The target is the RovC-like DNA-binding domain of a protein annotated as a type VI secretion system (T6SS) transcription factor. The site is a mostly helical surface, where aromatic and other hydrophobic side chains lie among polar and charged ones.

Target sequence: MKPKVQDEVPWSDRVTAYDNEHFTVYMRLLDASADDASEDEMAQLVLGIDPVREPERARMAVRSHLGRANWMVTTGYKELFAR

The binder is a 126-residue nanobody, which starts as: QVQLVESGGGLVQPGGSLRLSCAASGFDPEKYALLILGWFRQAPGQGLEAVAAIFIHPGSTYYADSVKGRFTISRDNSKNTLYLQMNSLRAEDTAVYYCAAVLEDKDVPGVRSKYWGQGTLVTVSS

In silico complex, binder last:
């Protein structure tokens, strides 16, 4: 079962339960971004949000999750290696 | 029992190259999934710095800004070996280098184990 995507990632300076459940979503967003996918493509294909029907929700969710994904791969992932 | 063993460290002149290896053994792939492999380093008197990581799914790689373009992380699935190719080495790359792994329990998503090697010394000096 795919984890439910919120419109905005619950932000924290620590790894959260949401992060643990959405690790794969973050990785897929980073892959899509590196392949020059549009925000609309990422919203539809990775987050399951229809950017035509819900353009503001799609934009907000993609940007929020991409921001968190970047934090995860630069900072947050280090917490997964801590004691 | 899971073990990570680094090798390939040594003394090299500035501008030189080294290839570090990390051999992994003792984990049960039927019980655990490999999530992240990484290289970390600690210079004398400094904190631990993340150098490079592979996120196994979907295979994304990340590098610290200080090594981008000079170091390449890679792995060989058939040998359970992680590599760090280090080119254009500088004095500031002098450190003990550690490989590390995060595994996830296949039956209980979100339950993770982490493992560290004992380190290999890299010295970049004239």
């Amino acid at each position: 079962m795919k984890p439910k995507v919120q419109d905005e990632v619950p932000w924290s300076d620590r790894v959260t339960a949401y992060d643990n459940e959405h690790f794969t979503v973050y990785m897929r967003l980073l892959d899509a971004s590196a392949d020059d996918a549009s925000e609309d493509e990422m919203a539809q294909l990775v987050l399951g949000i229809d950017p035509v029907r819900e353009p503001e929700r799609a934009r907000m969710a993609v940007r929020s999750h991409l921001g968190r994904a970047n934090w995860m791969v630069t900072t947050g992932y280090k917490e997964l290696f801590a004691r | 029992q899971v073990q990570l063993v680094e090798s390939g460290g040594g003394l090299v002149q500035p501008g030189g190259s080294l290839r570090l290896s990390c051999a992994a053994s003792g984990f049960d792939p039927e019980k655990y999934a490999l999530l992240i492999l990484g290289w970390f380093r600690q210079a004398p008197g400094q904190g631990l710095e993340a150098v490079a990581a592979i996120f196994i799914h979907p295979g994304s790689t990340y590098y610290a800004d200080s090594v981008k373009g000079r170091f390449t992380i890679s792995r060989d699935n058939s040998k359970n070996t992680l590599y760090l190719q280090m080119n254009s080495l500088r004095a500031e790359d002098t450190a003990v280098y550690y490989c590390a792994a995060v595994l996830e329990d296949k039956d209980v998503p979100g339950v993770r184990s982490k493992y560290w090697g004992q380190g290999t010394l890299v010295t970049v000096s004239s």

Residues are numbered sequentially along each chain, without an antibody numbering scheme. All structures and changes in binding here are computed predictions, and none is confirmed by measurement.

At the start, the binder's framework and its first and third binding loops (CDR1 and CDR3) gather around target F81. CDR2 meets target M27, D31, V73 and Y77, and CDR3 also reaches target N20. Each round is built on the running best and compared with it, and only improvements are carried forward.

## Round 1: P58R

Q: Would P58R, in CDR2, be a step backward for this binder?

A: No, the prediction is more like standing still. Proline rests against target D31. Arginine keeps that contact and forms salt bridges with target D31 and D35, while binder Y62 picks up target T74. The cost of desolvating and ordering a long, charged side chain may cancel the gain.

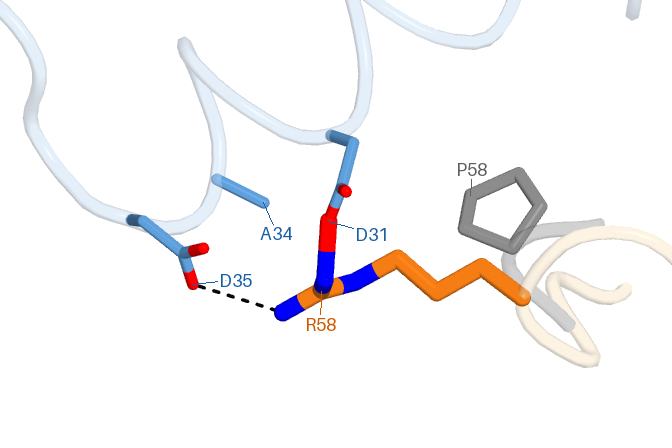
P58R near target D31, A34 and D35, with the old binder laid onto the new pose, the old side chain gray, the new one orange and target residues blue. These views use one predicted model apiece and draw its polar contacts as dashes; the text follows the consensus of the predictions, so the two can differ.

## Round 2: H57I

Q: Does H57I, in CDR2, reduce how well the binder holds onto the target?

A: No, the predicted hold becomes far firmer. Histidine only grazes target M27, whereas isoleucine settles against it. A branched hydrocarbon probably suits methionine's greasy side chain better than a polar ring does. H57I joins the running best.

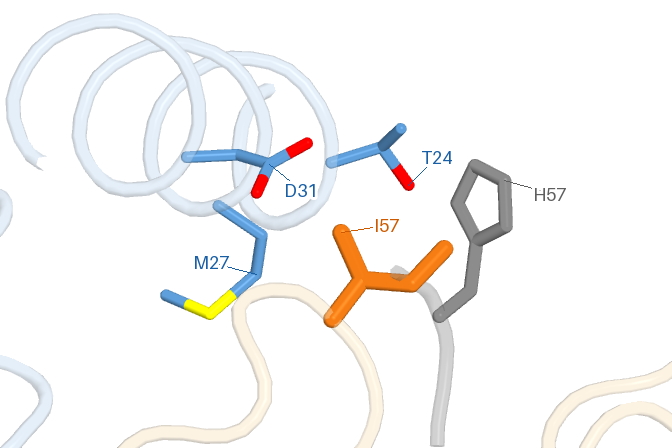
H57I with target T24, M27 and D31.

## Round 3: A53P

Q: Is the A53P variant a stronger binder?

A: No, it is predicted to bind about as well. Alanine and proline both lie against target Y77 at this CDR2 position, so the compact ring seems to fit. Binder Y62 gains target V73 but loses Y77 and K78, including its hydrogen bond to K78.

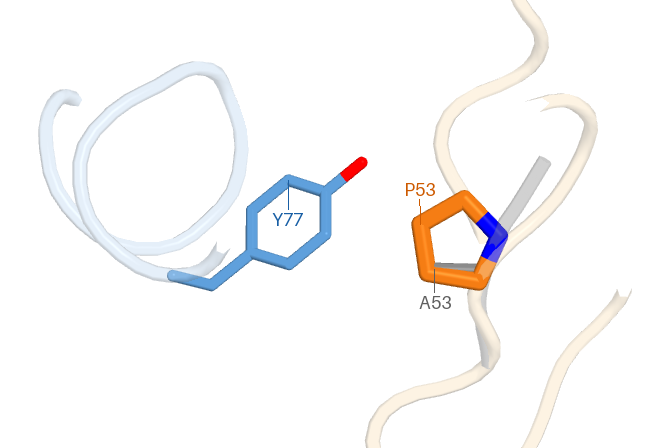
A53P beside target Y77.

## Round 4: F55E and Y62R

Q: Do the CDR2 substitutions F55E and Y62R together tend to improve or spoil binding?

A: They are predicted to spoil it badly. In the running best, binder F55 nestles among target M27, V73 and Y77, while binder Y62 meets target Y77 and K78 and hydrogen-bonds to the latter. The variant cannot be placed reliably on the target, so its contacts are unknown. Trading aromatic rings for charges probably disrupts hydrophobic packing, though neither substitution can be blamed alone.

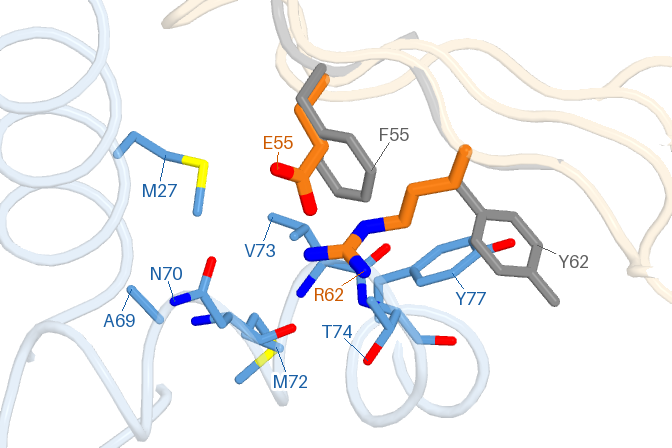
F55E and Y62R, laid onto the earlier design's pose, with target residues including M27, V73, T74 and Y77.

## Round 5: A33P and K114S

Q: Is the pair A33P and K114S affinity-enhancing, affinity-reducing or affinity-neutral?

A: Affinity-neutral, as modelled. Binder position 33, in CDR1, makes no lasting target contact with either residue. In CDR3, serine does what lysine does, touching target F81 and hydrogen-bonding to the backbone of target A82. This suggests that lysine's length and charge contribute little.

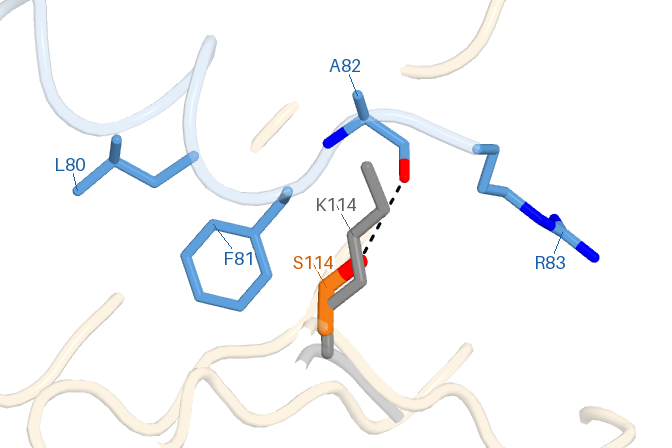
K114S with target L80, F81, A82 and R83.

## Round 6: L35T and I36T

Q: Would L35T with I36T, both in CDR1, be a step backward?

A: Yes, predicted binding worsens sharply. Binder L35 leans on target F23, and binder I36 on target F23, Y77 and F81. With both replaced, no dependable bound arrangement emerges. Threonine is smaller and carries a hydroxyl, so the pair probably covers this aromatic patch poorly.

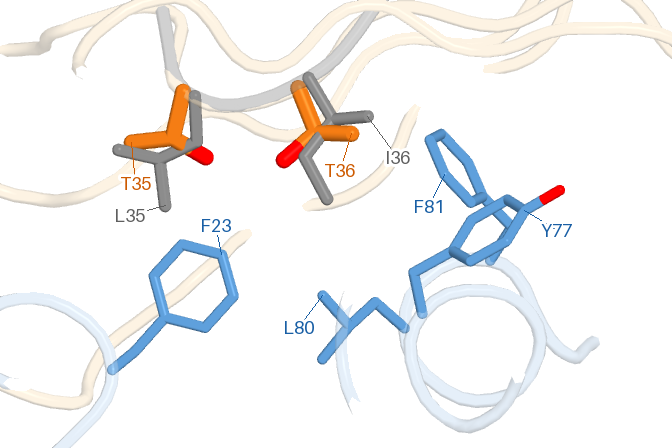
L35T and I36T with target F23, Y77, L80 and F81.

## Round 7: R112F

Q: Does R112F, in CDR3, loosen the binder's hold on the target?

A: No, the computed hold becomes firmer. Arginine hydrogen-bonds to target N20, including its backbone. Phenylalanine gives up those bonds and lies against target N20, F23 and L80, while binder E104 gains a hydrogen bond to target T24. Covering hydrophobic surface appears to be worth more than arginine's polar contacts. R112F is carried forward.

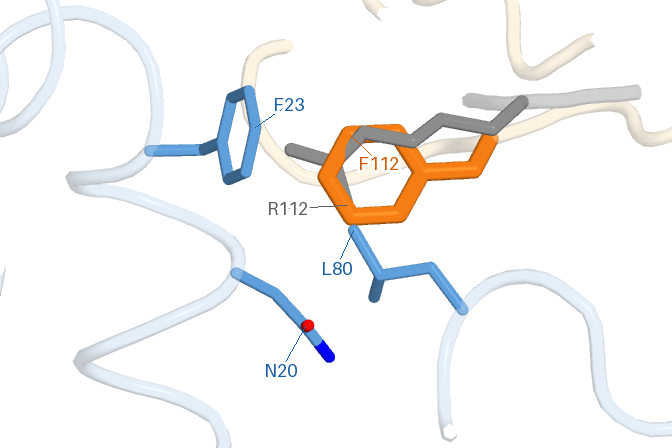
R112F with target N20, F23 and L80.

## Round 8: D107W

Q: Is the D107W variant a stronger binder?

A: No, it is expected to bind about as well. Neither aspartate nor tryptophan keeps in contact with the target from this part of CDR3. A large hydrophobic ring presumably has little to offer without a partner surface.

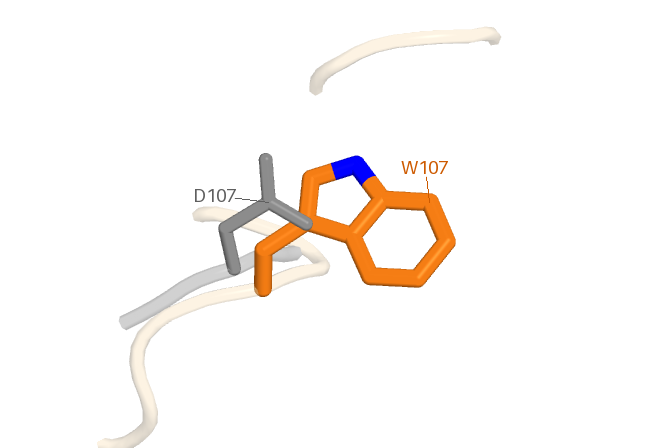
D107W, with no target residue close enough to be drawn.

## Round 9: G110T

Q: Does G110T, in CDR3, tend to improve or spoil binding?

A: It tends to spoil it in the prediction. Glycine only brushes target N20 and E21. Threonine makes fuller contact with both, but binder F55 loses touch with target F23. The branched side chain may restrict a loop shape that glycine allows, or nudge the binder out of position.

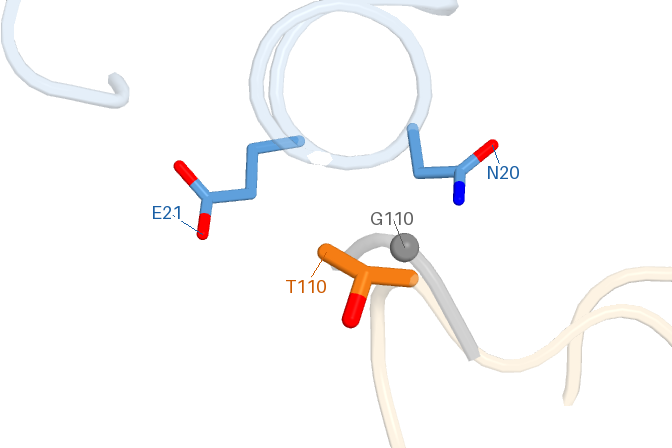
G110T beside target N20 and E21.

## Round 10: V102M and K114D

Q: Are V102M and K114D, both in CDR3, together affinity-enhancing, affinity-reducing or affinity-neutral?

A: Affinity-enhancing, by prediction, and both enter the running best. Methionine touches target L80 and F81, as valine does. Aspartate stays against target F81 but lacks lysine's hydrogen bond to the backbone of target A82, and binder W116 loses contact with target R83. These contacts do not explain the gain, and neither substitution can take the credit alone.

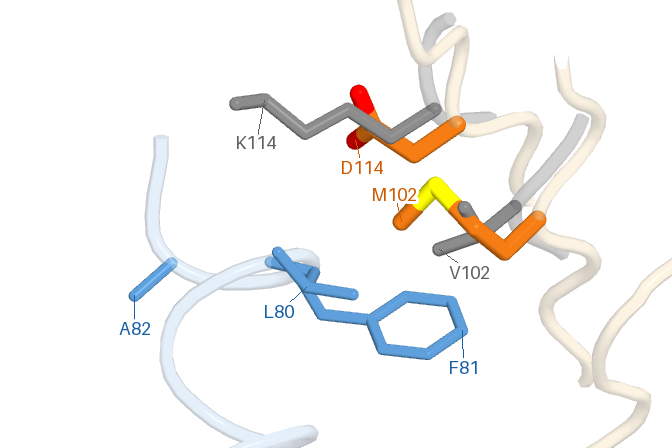
V102M and K114D with target L80, F81 and A82.

## Round 11: F55Y

Q: Would F55Y, in CDR2, be a step backward?

A: Yes, modelled binding worsens greatly. Tyrosine retains phenylalanine's contacts with target F23, M27, V73 and Y77, and even adds a hydrogen bond to the V73 backbone. The pocket may be too snug for the hydroxyl, or the bond may not repay the cost of stripping away its water. An extra hydrogen bond is no guarantee of a better design.

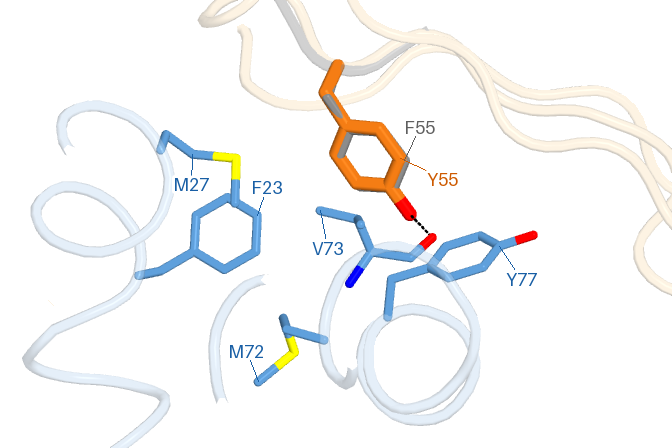
F55Y among target F23, M27, M72, V73 and Y77.

## Round 12: L34P

Q: Does L34P, in CDR1, reduce how well the binder holds on?

A: Yes, the predicted hold is reduced. Neither residue touches the target consistently, so contacts offer no explanation. Proline restricts the backbone and removes an amide hydrogen, which could disturb how neighbouring binder residues L35 and I36 face the target.

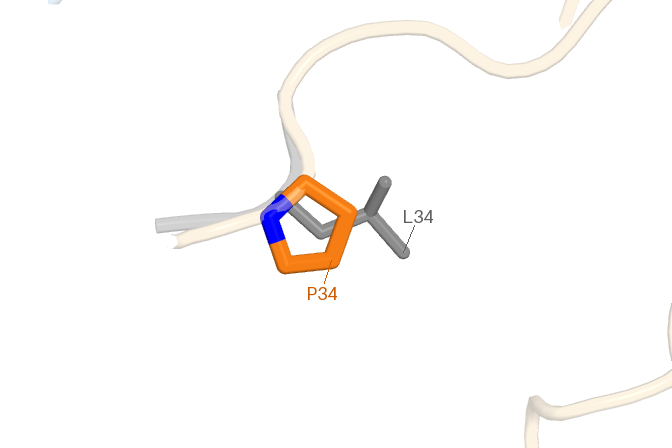
L34P, with no target residue near enough to be shown.

## Round 13: M102I

Q: Is the M102I variant a stronger binder?

A: No, its computed binding is about the same, so M102 stays. Isoleucine reaches the same target residues from CDR3, L80 and F81, and either hydrophobic shape seems to serve. Elsewhere, binder L48 and Y98 gain contact with target R83, binder D114 hydrogen-bonds to the backbone of target A82, and binder E104 loses its bond to target T24.

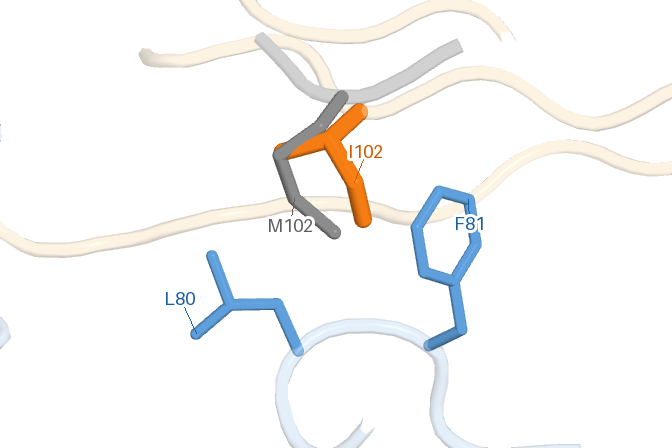
M102I beside target L80 and F81.

## Round 14: A53M and P58N

Q: Do A53M and P58N, both in CDR2, tend to improve or spoil binding?

A: Together they are expected to spoil it severely. Methionine keeps alanine's contact with target Y77, while asparagine keeps proline's contacts with target M27 and D31 but loses L30. Target F23 gains binder I57 and loses binder F112. Binder D114 gains contact with target A82 and a hydrogen bond to its backbone, while binder E104 loses its bond to target T24.

Methionine may crowd a space that accepts alanine or proline, or asparagine may offer less nonpolar surface than proline or arginine. This round cannot separate those possibilities.

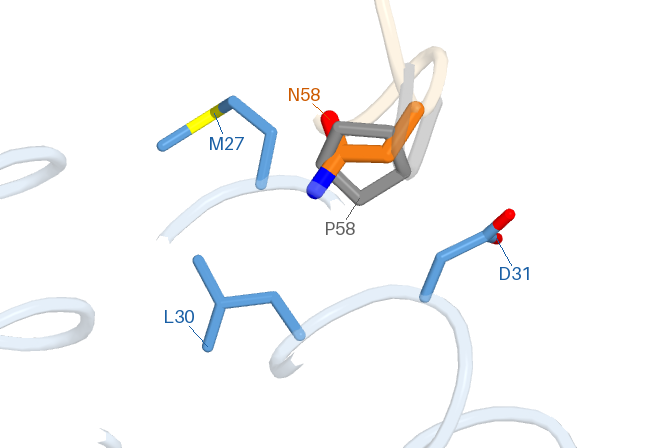
P58N with target M27, L30 and D31.

## Round 15: A101Y

Q: Is A101Y, in CDR3, affinity-enhancing, affinity-reducing or affinity-neutral?

A: Affinity-reducing, as computed. Despite its size, tyrosine only skims target F81, just as alanine does. Binder E104 loses its hydrogen bond to target T24, but that also happens with M102I at no apparent cost. The bulky ring may instead distort the binder's own loop.

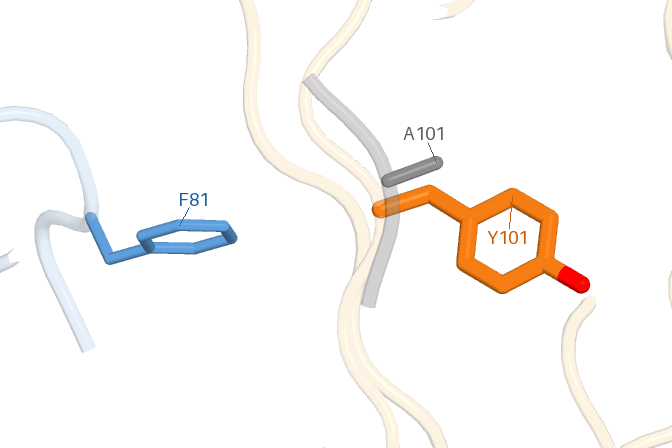
A101Y near target F81.

## Round 16: F55L

Q: Would F55L, in CDR2, be a step backward?

A: Yes, predicted binding becomes much worse. Leucine still meets target M27 and V73 but loses phenylalanine's contacts with the aromatic F23 and Y77. Taken with F55Y, this suggests that the pocket favors a side chain that is both aromatic and fully nonpolar.

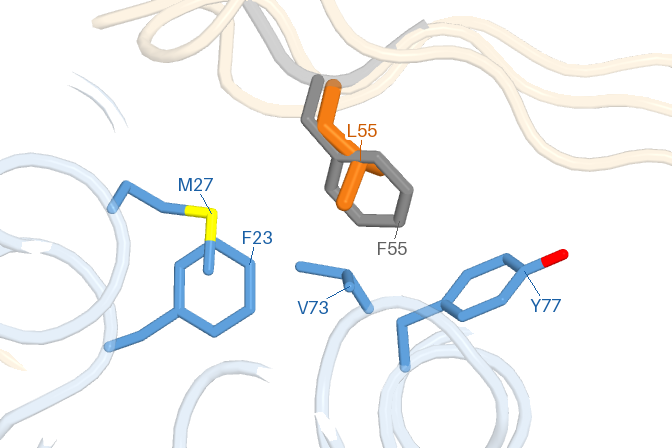
F55L among target F23, M27, V73 and Y77.

## Round 17: T61K

Q: Does T61K, in CDR2, weaken the binder's hold on the target?

A: No, the modelled hold is essentially unaffected. Neither threonine nor lysine makes a persistent target contact, so the added charge probably remains in the solvent.

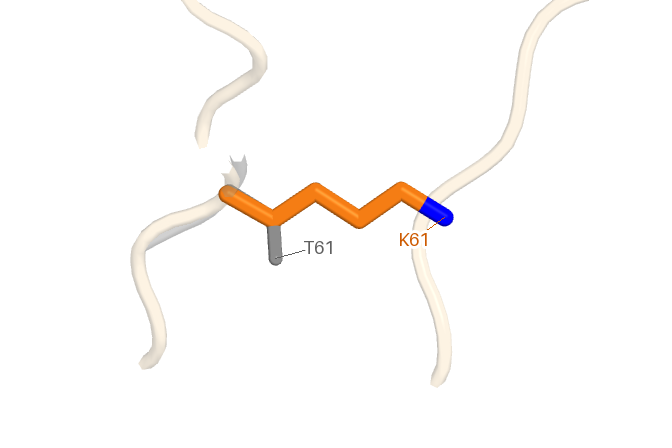
T61K, with no target residue close enough to appear.

## The overall best design

The best design is the one from round 10, carrying H57I, V102M, R112F and K114D. It is predicted to bind far better than the start, and its interface is modelled with confidence.

Final sequence: QVQLVESGGGLVQPGGSLRLSCAASGFDPEKYALLILGWFRQAPGQGLEAVAAIFIIPGSTYYADSVKGRFTISRDNSKNTLYLQMNSLRAEDTAVYYCAAMLEDKDVPGVFSDYWGQGTLVTVSS

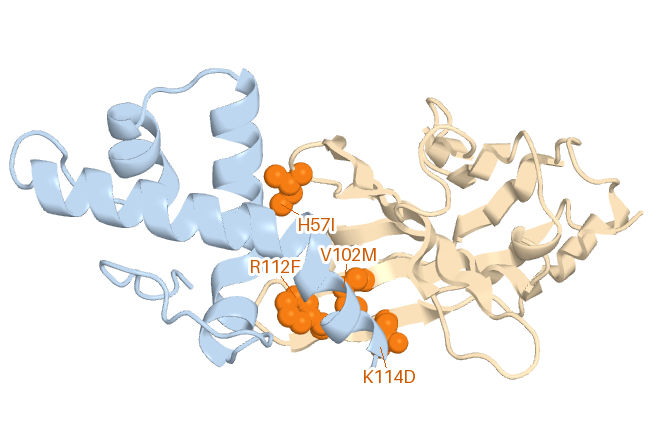
The whole final complex, with the target pale blue, the binder pale orange and the side chains that differ from the start as orange spheres.

## What this target wants from a binder

The predictions favor well-fitted hydrophobic coverage of target F23, M27, V73, Y77, L80 and F81. Phenylalanine is the preferred residue at binder position 55, where both tyrosine and leucine fare far worse. Isoleucine at binder position 57 suits target M27, and phenylalanine at 112 suits target F23 and L80. In CDR1, the hydrophobic pair L35 and I36 is worth preserving.

Target F81 is surrounded by binder I36, F40, A100, M102, D114 and W116. Methionine and isoleucine do about equally well at 102, and 114 does not appear to need a positive charge. Polar links accompany the packing, from binder Y62 to target K78, binder E104 to target T24 and the binder G110 backbone to target N20, though their separate value is untested.

The predictions also favor keeping binder G110 and A101 small and avoiding proline at 34. They argue against the paired changes to charges at 55 and 62, threonines at 35 and 36, and methionine at 53 with asparagine at 58. Salt bridges from binder position 58 bring no predicted benefit, and neither does bulk or charge added at 107 or 61, away from steady contact with the target.